# Mutating a minibinder against a chalcone isomerase domain-containing protein

The target was a chalcone isomerase domain-containing protein from Pseudomonadaceae.

Target sequence: MPLPLRPLTLALMLTMSCASTADAALELRNQHLFRYLLVDVYTAELYSTPDTPLAQALASEQPLRLTLRYHRNIDRDDLTKAALTTLERQHGSEQVEQWQDELTALHEAFRDVSAGDTYSLDRRPDGSLELYYNDSLAYRSDTPGLATLYLGIWLDEDGLSEGLRSALLK

Starting binder sequence: DHLSEEEIREKIDEIKETLSQLRELTRDAKEEYERLIESGDYEAAEKALKEFFIIFFNGVKALVDFIIEFLEKLLQ

Computed backbone of the complex, before any changes:
């Protein structure tokens, strides 16, 4: 009769609702102009889950997006060198070596940036990493922990810049 | 051309951040140089040292210019 069909219909509606909610857009939390040796490099924007304090989103491995809007031309080799230098400082060469295959694949997807270009690093709800170049997907990895490791360049202690980290995590 | 207290604090923070970047640059360059020397790659070590000094002194010049401009605005 009608009641036996309602639980199945409700379960389908709830499943569709949960999937839609899980993919909801992130909210801008903080932005900051990053300067290196007084040169404007990029404006960084940090996005996180709506209605969740940023500290909780960080502690519980929730979805994050870091968008970098570049203000100058930078060669891809300089981008990847800065990342590897930071990761080696944070973790030591032995631990970075354990990530070598994943980091090499990610860095091979990097391009030279021109002023006005953007990169976005997304930690997805399932923990995967996505890299967007000018809003186009450039790389994806399902390797557990890679997204958190790489976002740590900006968001963890001993990262790229404590001043930038503090501004993004306000 | 009159700097507010907030603007003065921002300029001071920029000076502190730039000094921190110069210190970090020096530390990272020293570690890279020592690694290259230890591995016997003396040509790369010399190149790394030359590149460090170019970036370092350009950074110091930028910092001095910034401080002079800041001080000039304080006198306006």
């Amino acid at each position: 009769m009608p009641l036996p069909l309602r639980p199945l219909t409700l379960a389908l509606m709830l499943t569709m609702s949960c999937a839609s909610t899980a993919d909801a857009a992130l909210e801008l939390r903080n932005q900051h102009l990053f300067r290196y040796l007084l040169v404007d490099v990029y404006t960084a924007e940090l996005y996180s889950t709506p209605d969740t304090p940023l500290a909780q989103a960080l502690a519980s491995e929730q979805p994050l997006r870091l968008t970098l809007r570049y203000h100058r031309n930078i060669d891809r080799d300089d981008l990847t060198k800065a990342a590897l230098t930071t990761l080696e400082r944070q973790h030591g060469s032995e631990q970075v070596e354990q990530w070598q295959d994943e980091l090499t694949a990610l860095h091979e997807a990097f391009r030279d940036v021109s002023a006005g270009d953007t990169y976005s690093l997304d930690r997805r709800p399932d923990g995967s990493l996505e890299l967007y170049y000018n809003d186009s997907l450039a790389y994806r990895s399902d390797t557990p922990g890679l997204a958190t490791l790489y976002l740590g360049i900006w968001l963890d202690e001993d990262g790229l810049s404590e001043g930038l980290r503090s501004a993004l995590l306000k | 051309d009159h700097l507010s207290e907030e603007e003065i604090r921002e300029k001071i923070d920029e000076i502190k951040e730039t000094l921190s970047q110069l210190r970090e640059l020096t530390r990272d360059a020293k570690e890279e140089y020592e690694r290259l020397i230890e591995s016997g790659d003396y040509e790369a070590a010399e190149k790394a040292l030359k590149e460090f000094f170019i970036i370092f002194f350009n950074g110091v010049k930028a910092l001095v210019d910034f401080i002079i401009e800041f001080l000039e605005k304080l006198l306006q």

All structures and effects on binding were computed, and none has been checked by experiment.

## E17D and E24N

In the starting binder's first helix, E17 hydrogen-bonded to target S161, while E24 grazed target R89 and L160. Predicted affinity rose with the two mutations, and this mutant became the template.

D17 lost the hydrogen bond and only brushed target G163, but N24 and binder R27 now lay against target R89. That closer fit may have helped, although neither mutation was tested alone.

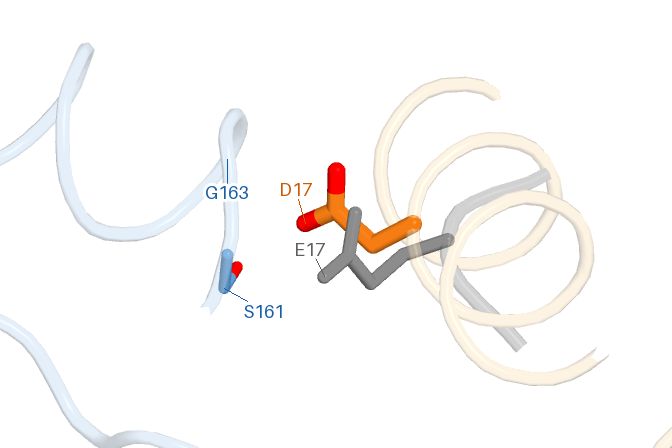
E17D near target S161 and G163, with the old side chain gray, the new one orange and target residues blue. In every panel, a dashed line is a polar contact in that particular model; only those that persist from model to model count as bonds in the text.

## Q21G and L25K

Binder Q21 hydrogen-bonded to the backbone of target R35 and L37 and rested against target Y36, which binder L25 touched lightly. The mutant was predicted to bind far worse than the template.

It could not be placed reliably on the target. Glycine cannot supply glutamine's side-chain hydrogen bonds, a likely cost, though the charge of K25 may also have mattered.

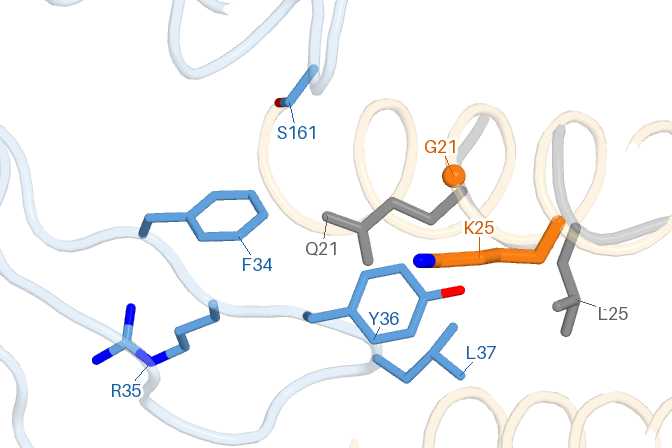
Q21G and L25K laid onto the template's pose, near target R35, Y36 and L37.

## E14A and D28P

Both original residues formed salt bridges, E14 with target R35 and D28 with target R89. They also contacted target L38 and T85, respectively. Computed binding went down sharply.

Both bridges vanished, as did one between binder E32 and target K81. Proline also tends to disrupt helices, so lost charge pairs and backbone strain were both plausible causes.

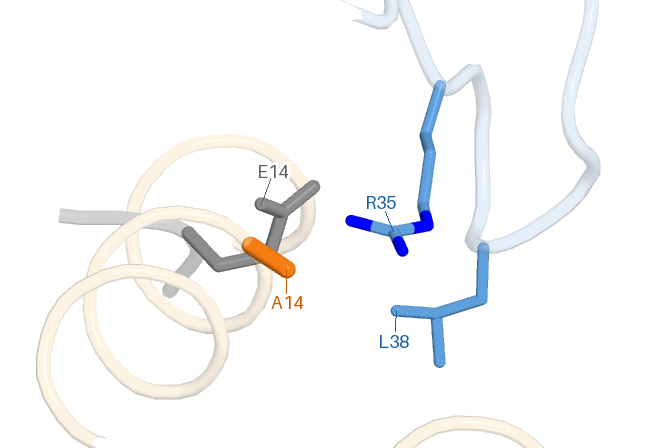
E14A beside target R35 and L38.

## R27E and F66Q

Binder R27 lay against the similarly charged target R89, and F66, on the second helix, against target L38. Predicted affinity fell steeply.

E27 made no lasting contact, while Q66 still reached target L38. Removing the charge repulsion might have seemed helpful, but polar glutamine was probably a poor partner for the hydrophobic leucine.

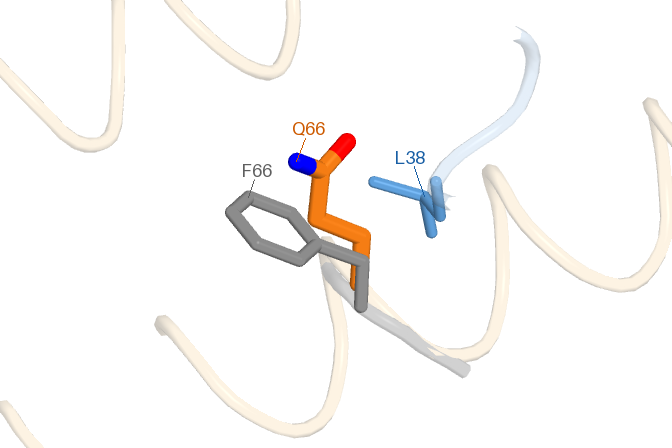
F66Q beside target L38.

## T18E and R27H

Binder T18 nestled against target L37 and L38, and R27 against target R89. This pair of mutations sent computed binding far down.

H27 kept its contact, E18 added hydrogen bonds to the backbone of both leucines, and binder D17 gained bonds to target S161 and G163. These gains did not explain the result; burying a charge beside the leucines may have cost more than they repaid.

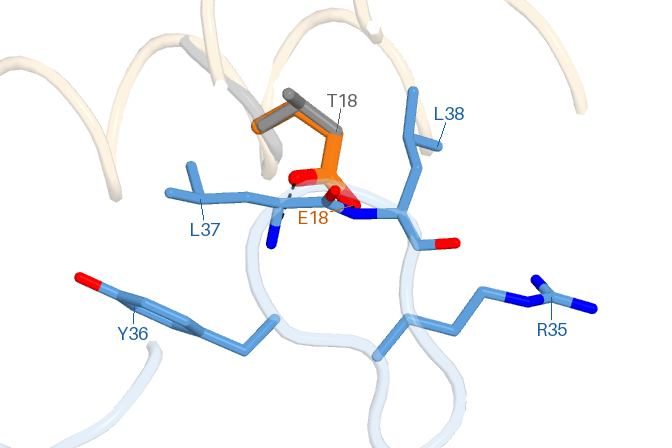
T18E among target R35, Y36, L37 and L38.

## A29G and F66Y

Binder A29 had no stable target contact, whereas F66 leaned on target L38. Predicted affinity was essentially unchanged, and the template was kept.

G29 remained uninvolved, and Y66 preserved the leucine contact, presumably because tyrosine offers much the same ring surface.

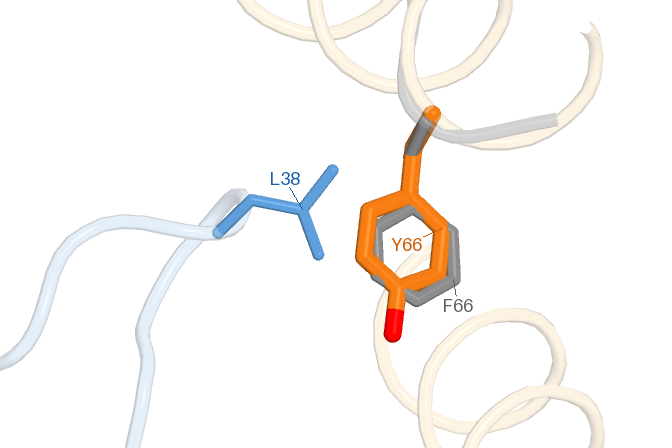
F66Y beside target L38.

## Q21D and R27D

Aspartate replaced both Q21, which bonded to the backbone of target R35 and L37, and R27, the neighbor of target R89. The mutant was predicted to bind much worse.

D21 retained target Y36 and L37 but lost the bond to R35, and D27 had no steady partner. Aspartate is shorter than glutamine and lacks its hydrogen-bond donor, which probably prevented it from holding both backbone sites.

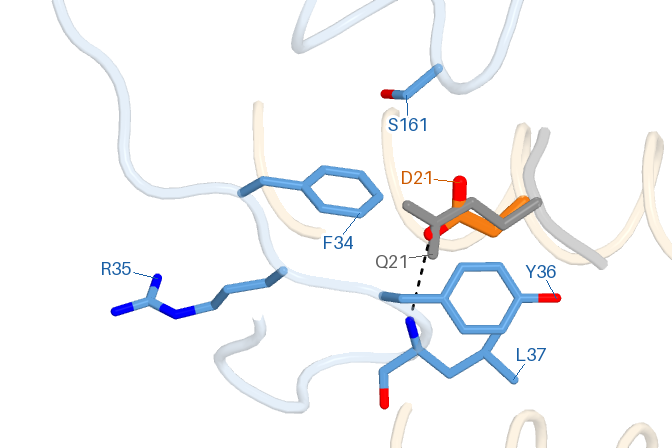
Q21D near target R35, Y36 and L37.

## R27F and F66L

In the template, R27 met target R89 and F66 met target L38. Computed binding held about level, and neither mutation was carried forward.

F27 and L66 kept the respective contacts. Binder position 66 therefore seemed to need a hydrophobic surface, though not necessarily an aromatic ring.

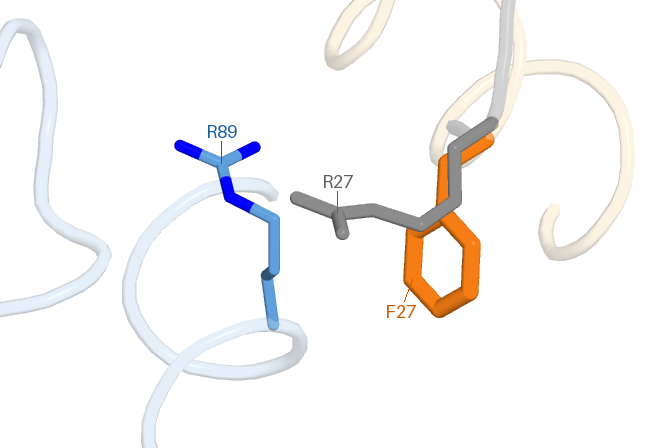
R27F beside target R89.

## R27L and I55A

Binder R27 contacted target R89, while I55, on the second helix, only skimmed target L37. The mutant was predicted to bind about as well as the template, which stayed in place.

L27 lost its partner, and A55 remained a marginal contact. Neither original side chain appeared essential.

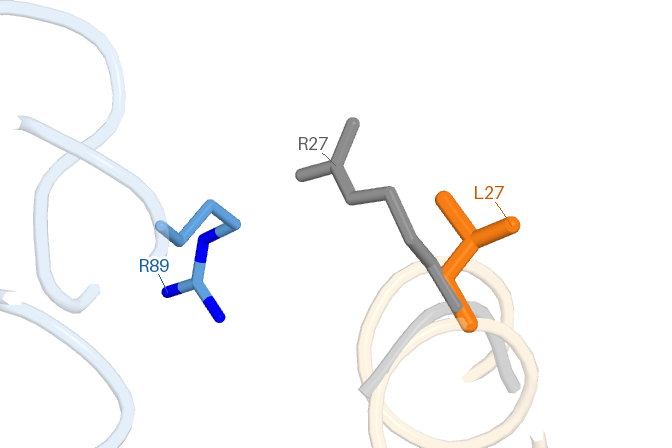
R27L near target R89.

## Q21W and L22E

Binder Q21 held the target backbone on either side of Y36, and L22 rested against target L37. Predicted affinity fell a long way.

No dependable binding pose emerged. Bulky tryptophan probably could not reproduce glutamine's hydrogen bonds, and glutamate would have brought charge to a hydrophobic contact. Either could have been responsible.

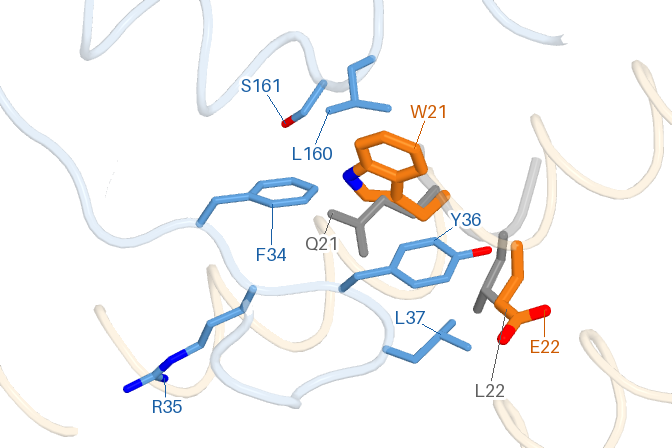
Q21W and L22E with target R35, Y36, L37 and L160.

## D17S and E32K

Binder D17 brushed target G163, and E32 formed a salt bridge with target K81. With both replaced, computed binding went down.

S17 made only a faint contact with target S161, while K32 put a positive charge near target K81. Turning attraction into repulsion was a plausible cause, though the serine could have contributed.

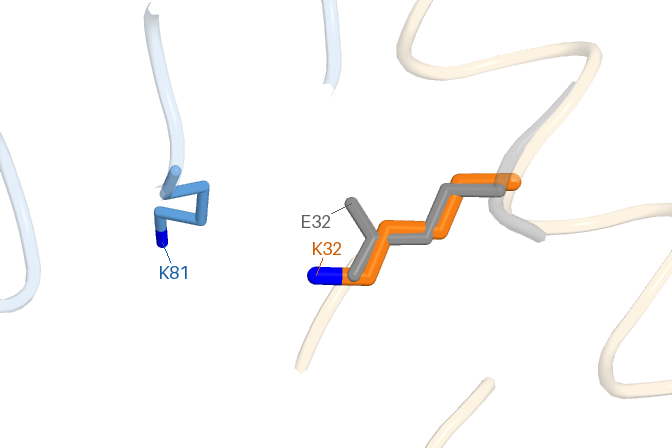
E32K near target K81.

## L25P and I55L

Both original contacts were light: binder L25 with target Y36, and I55 with target L37. The resulting mutant was predicted to bind far worse.

L55 fitted more closely against target L37, and P25 still grazed Y36. However, binder T18 lost target L38 and binder E32 lost target K81, suggesting that proline had distorted the first helix.

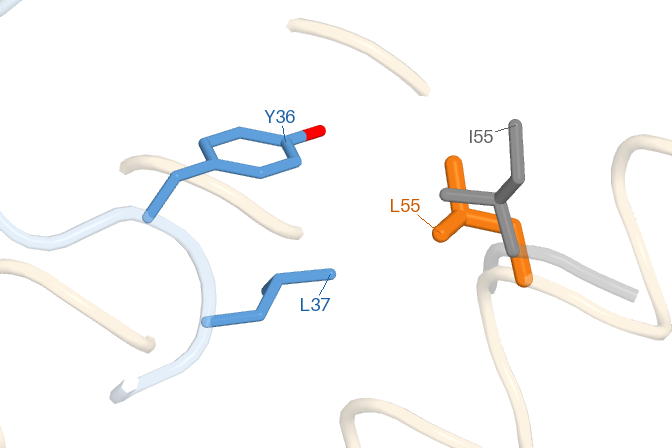
I55L near target Y36 and L37.

## T18V and R27E

Binder T18 sat against target L37 and L38, and R27 against target R89. Predicted affinity scarcely moved, so the template was retained.

V18, close to threonine in size, kept only the L38 contact, and E27 again had no stable partner. Unless valine masked a penalty, position 27 was tolerant, which pointed to F66Q, T18E and Q21D as the likelier causes of the earlier losses.

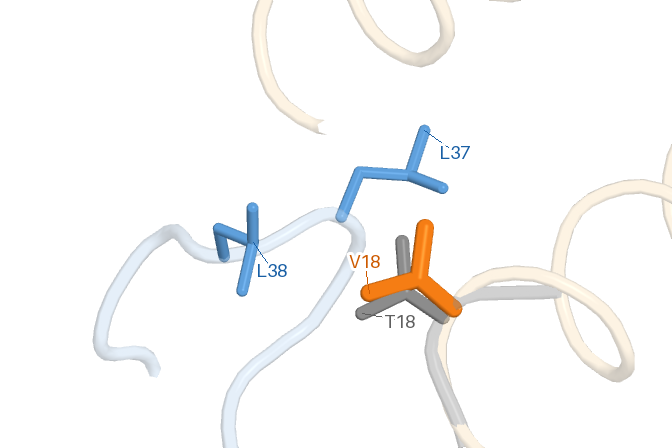
T18V beside target L37 and L38.

## L25S and A62V

Binder L25 lightly touched target Y36, as A62 did target L37 and L38. Computed binding went down for this pair.

S25 still skimmed the tyrosine. V62 settled against target L38, but binder T18 lost that same contact. Valine may have crowded the site, or serine may have weakened the first helix.

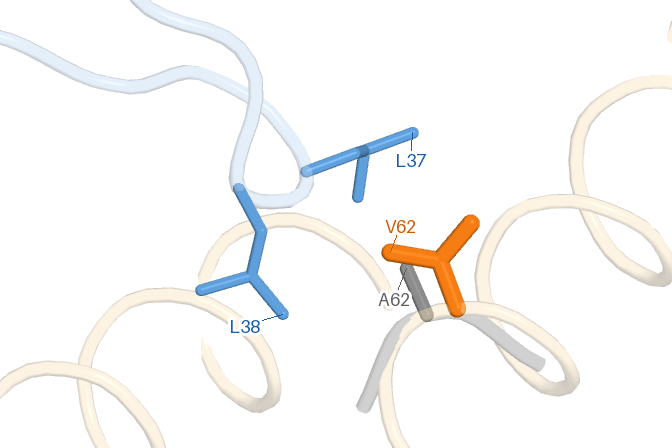
A62V beside target L37 and L38.

## L25V and L63A

These two binder leucines made glancing contacts, L25 with target Y36 and L63 with target L38. Predicted affinity fell when they were shortened.

Both light contacts persisted, while binder E14 gained packing against target R35 and the bridge to target K81 disappeared. The contacts gave no clear explanation; the leucines may have supported the binder's own fold.

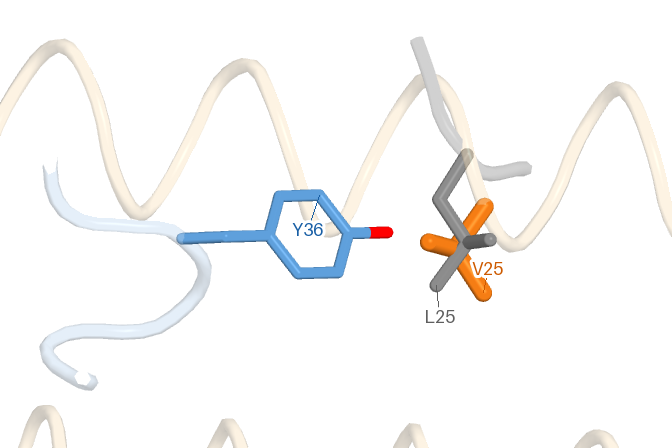
L25V near target Y36.

## Q21K and L25T

Binder Q21 bonded to the backbone of target R35 and L37, with L25 at the edge of target Y36. Computed binding went down steeply.

The mutant's position on the target was uncertain. Lysine can donate hydrogen bonds but, unlike glutamine, cannot accept them, a likely drawback here. Losing the leucine may have added to the cost.

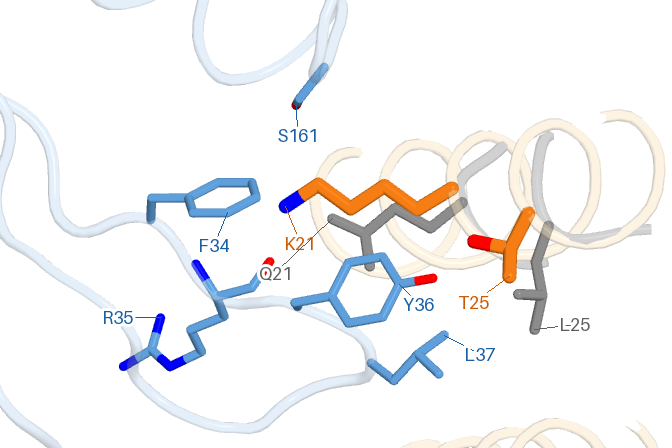
Q21K and L25T laid onto the template's pose, near target R35, Y36 and L37.

## E31R and E34N

Neither E31 nor E34, both on the binder's first helix, had a lasting target contact. The mutant was predicted to bind better and became the template.

R31 just reached target E88, and N34 stayed out of contact. Elsewhere, binder D17 gained hydrogen bonds to target S161 and the G163 backbone, and binder R27 formed a salt bridge with target D158, although the bridge to target K81 was lost. Less negative charge near target E88 may have let the helix settle differently, but the two mutations' contributions could not be separated.

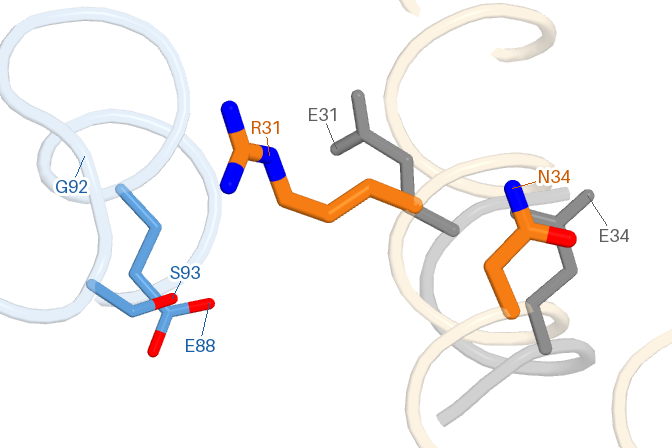
E31R and E34N near target E88, G92 and S93.

## The final design and what the predictions favored

The best design carried E17D, E24N, E31R and E34N. It was predicted to bind better than the starting binder, and its interface was modeled with confidence.

Final binder sequence: DHLSEEEIREKIDEIKDTLSQLRNLTRDAKREYNRLIESGDYEAAEKALKEFFIIFFNGVKALVDFIIEFLEKLLQ

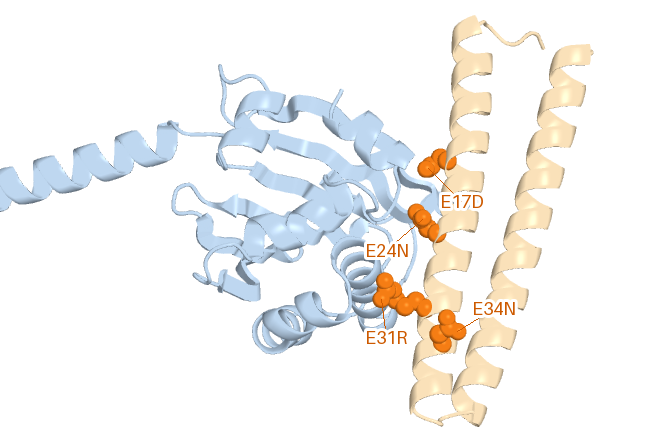
The final complex, with the target pale blue, the binder pale orange and side chains that differ from the start as orange spheres.

Because mutations came in pairs, preferences at single positions remained inferences. The predictions favored glutamine at binder position 21, bonding to the backbone of target R35 and L37. Around target L37 and L38, they favored uncharged binder side chains: threonine or valine at 18, leucine at 22, and phenylalanine, tyrosine or leucine at 66. Every mutant that replaced binder L25 also fared worse, despite its light contact.

Among the polar contacts, the predictions favored keeping acidic binder residues at 14 and 28, opposite target R35 and R89. The best design also placed D17 by target S161, N24 by target R89 and R31 by target E88, while position 27 accepted varied chemistry. The changes to avoid, by these predictions, were replacing Q21, adding negative charge at 18 or 22, putting a polar amide at 66, and introducing proline into the first helix.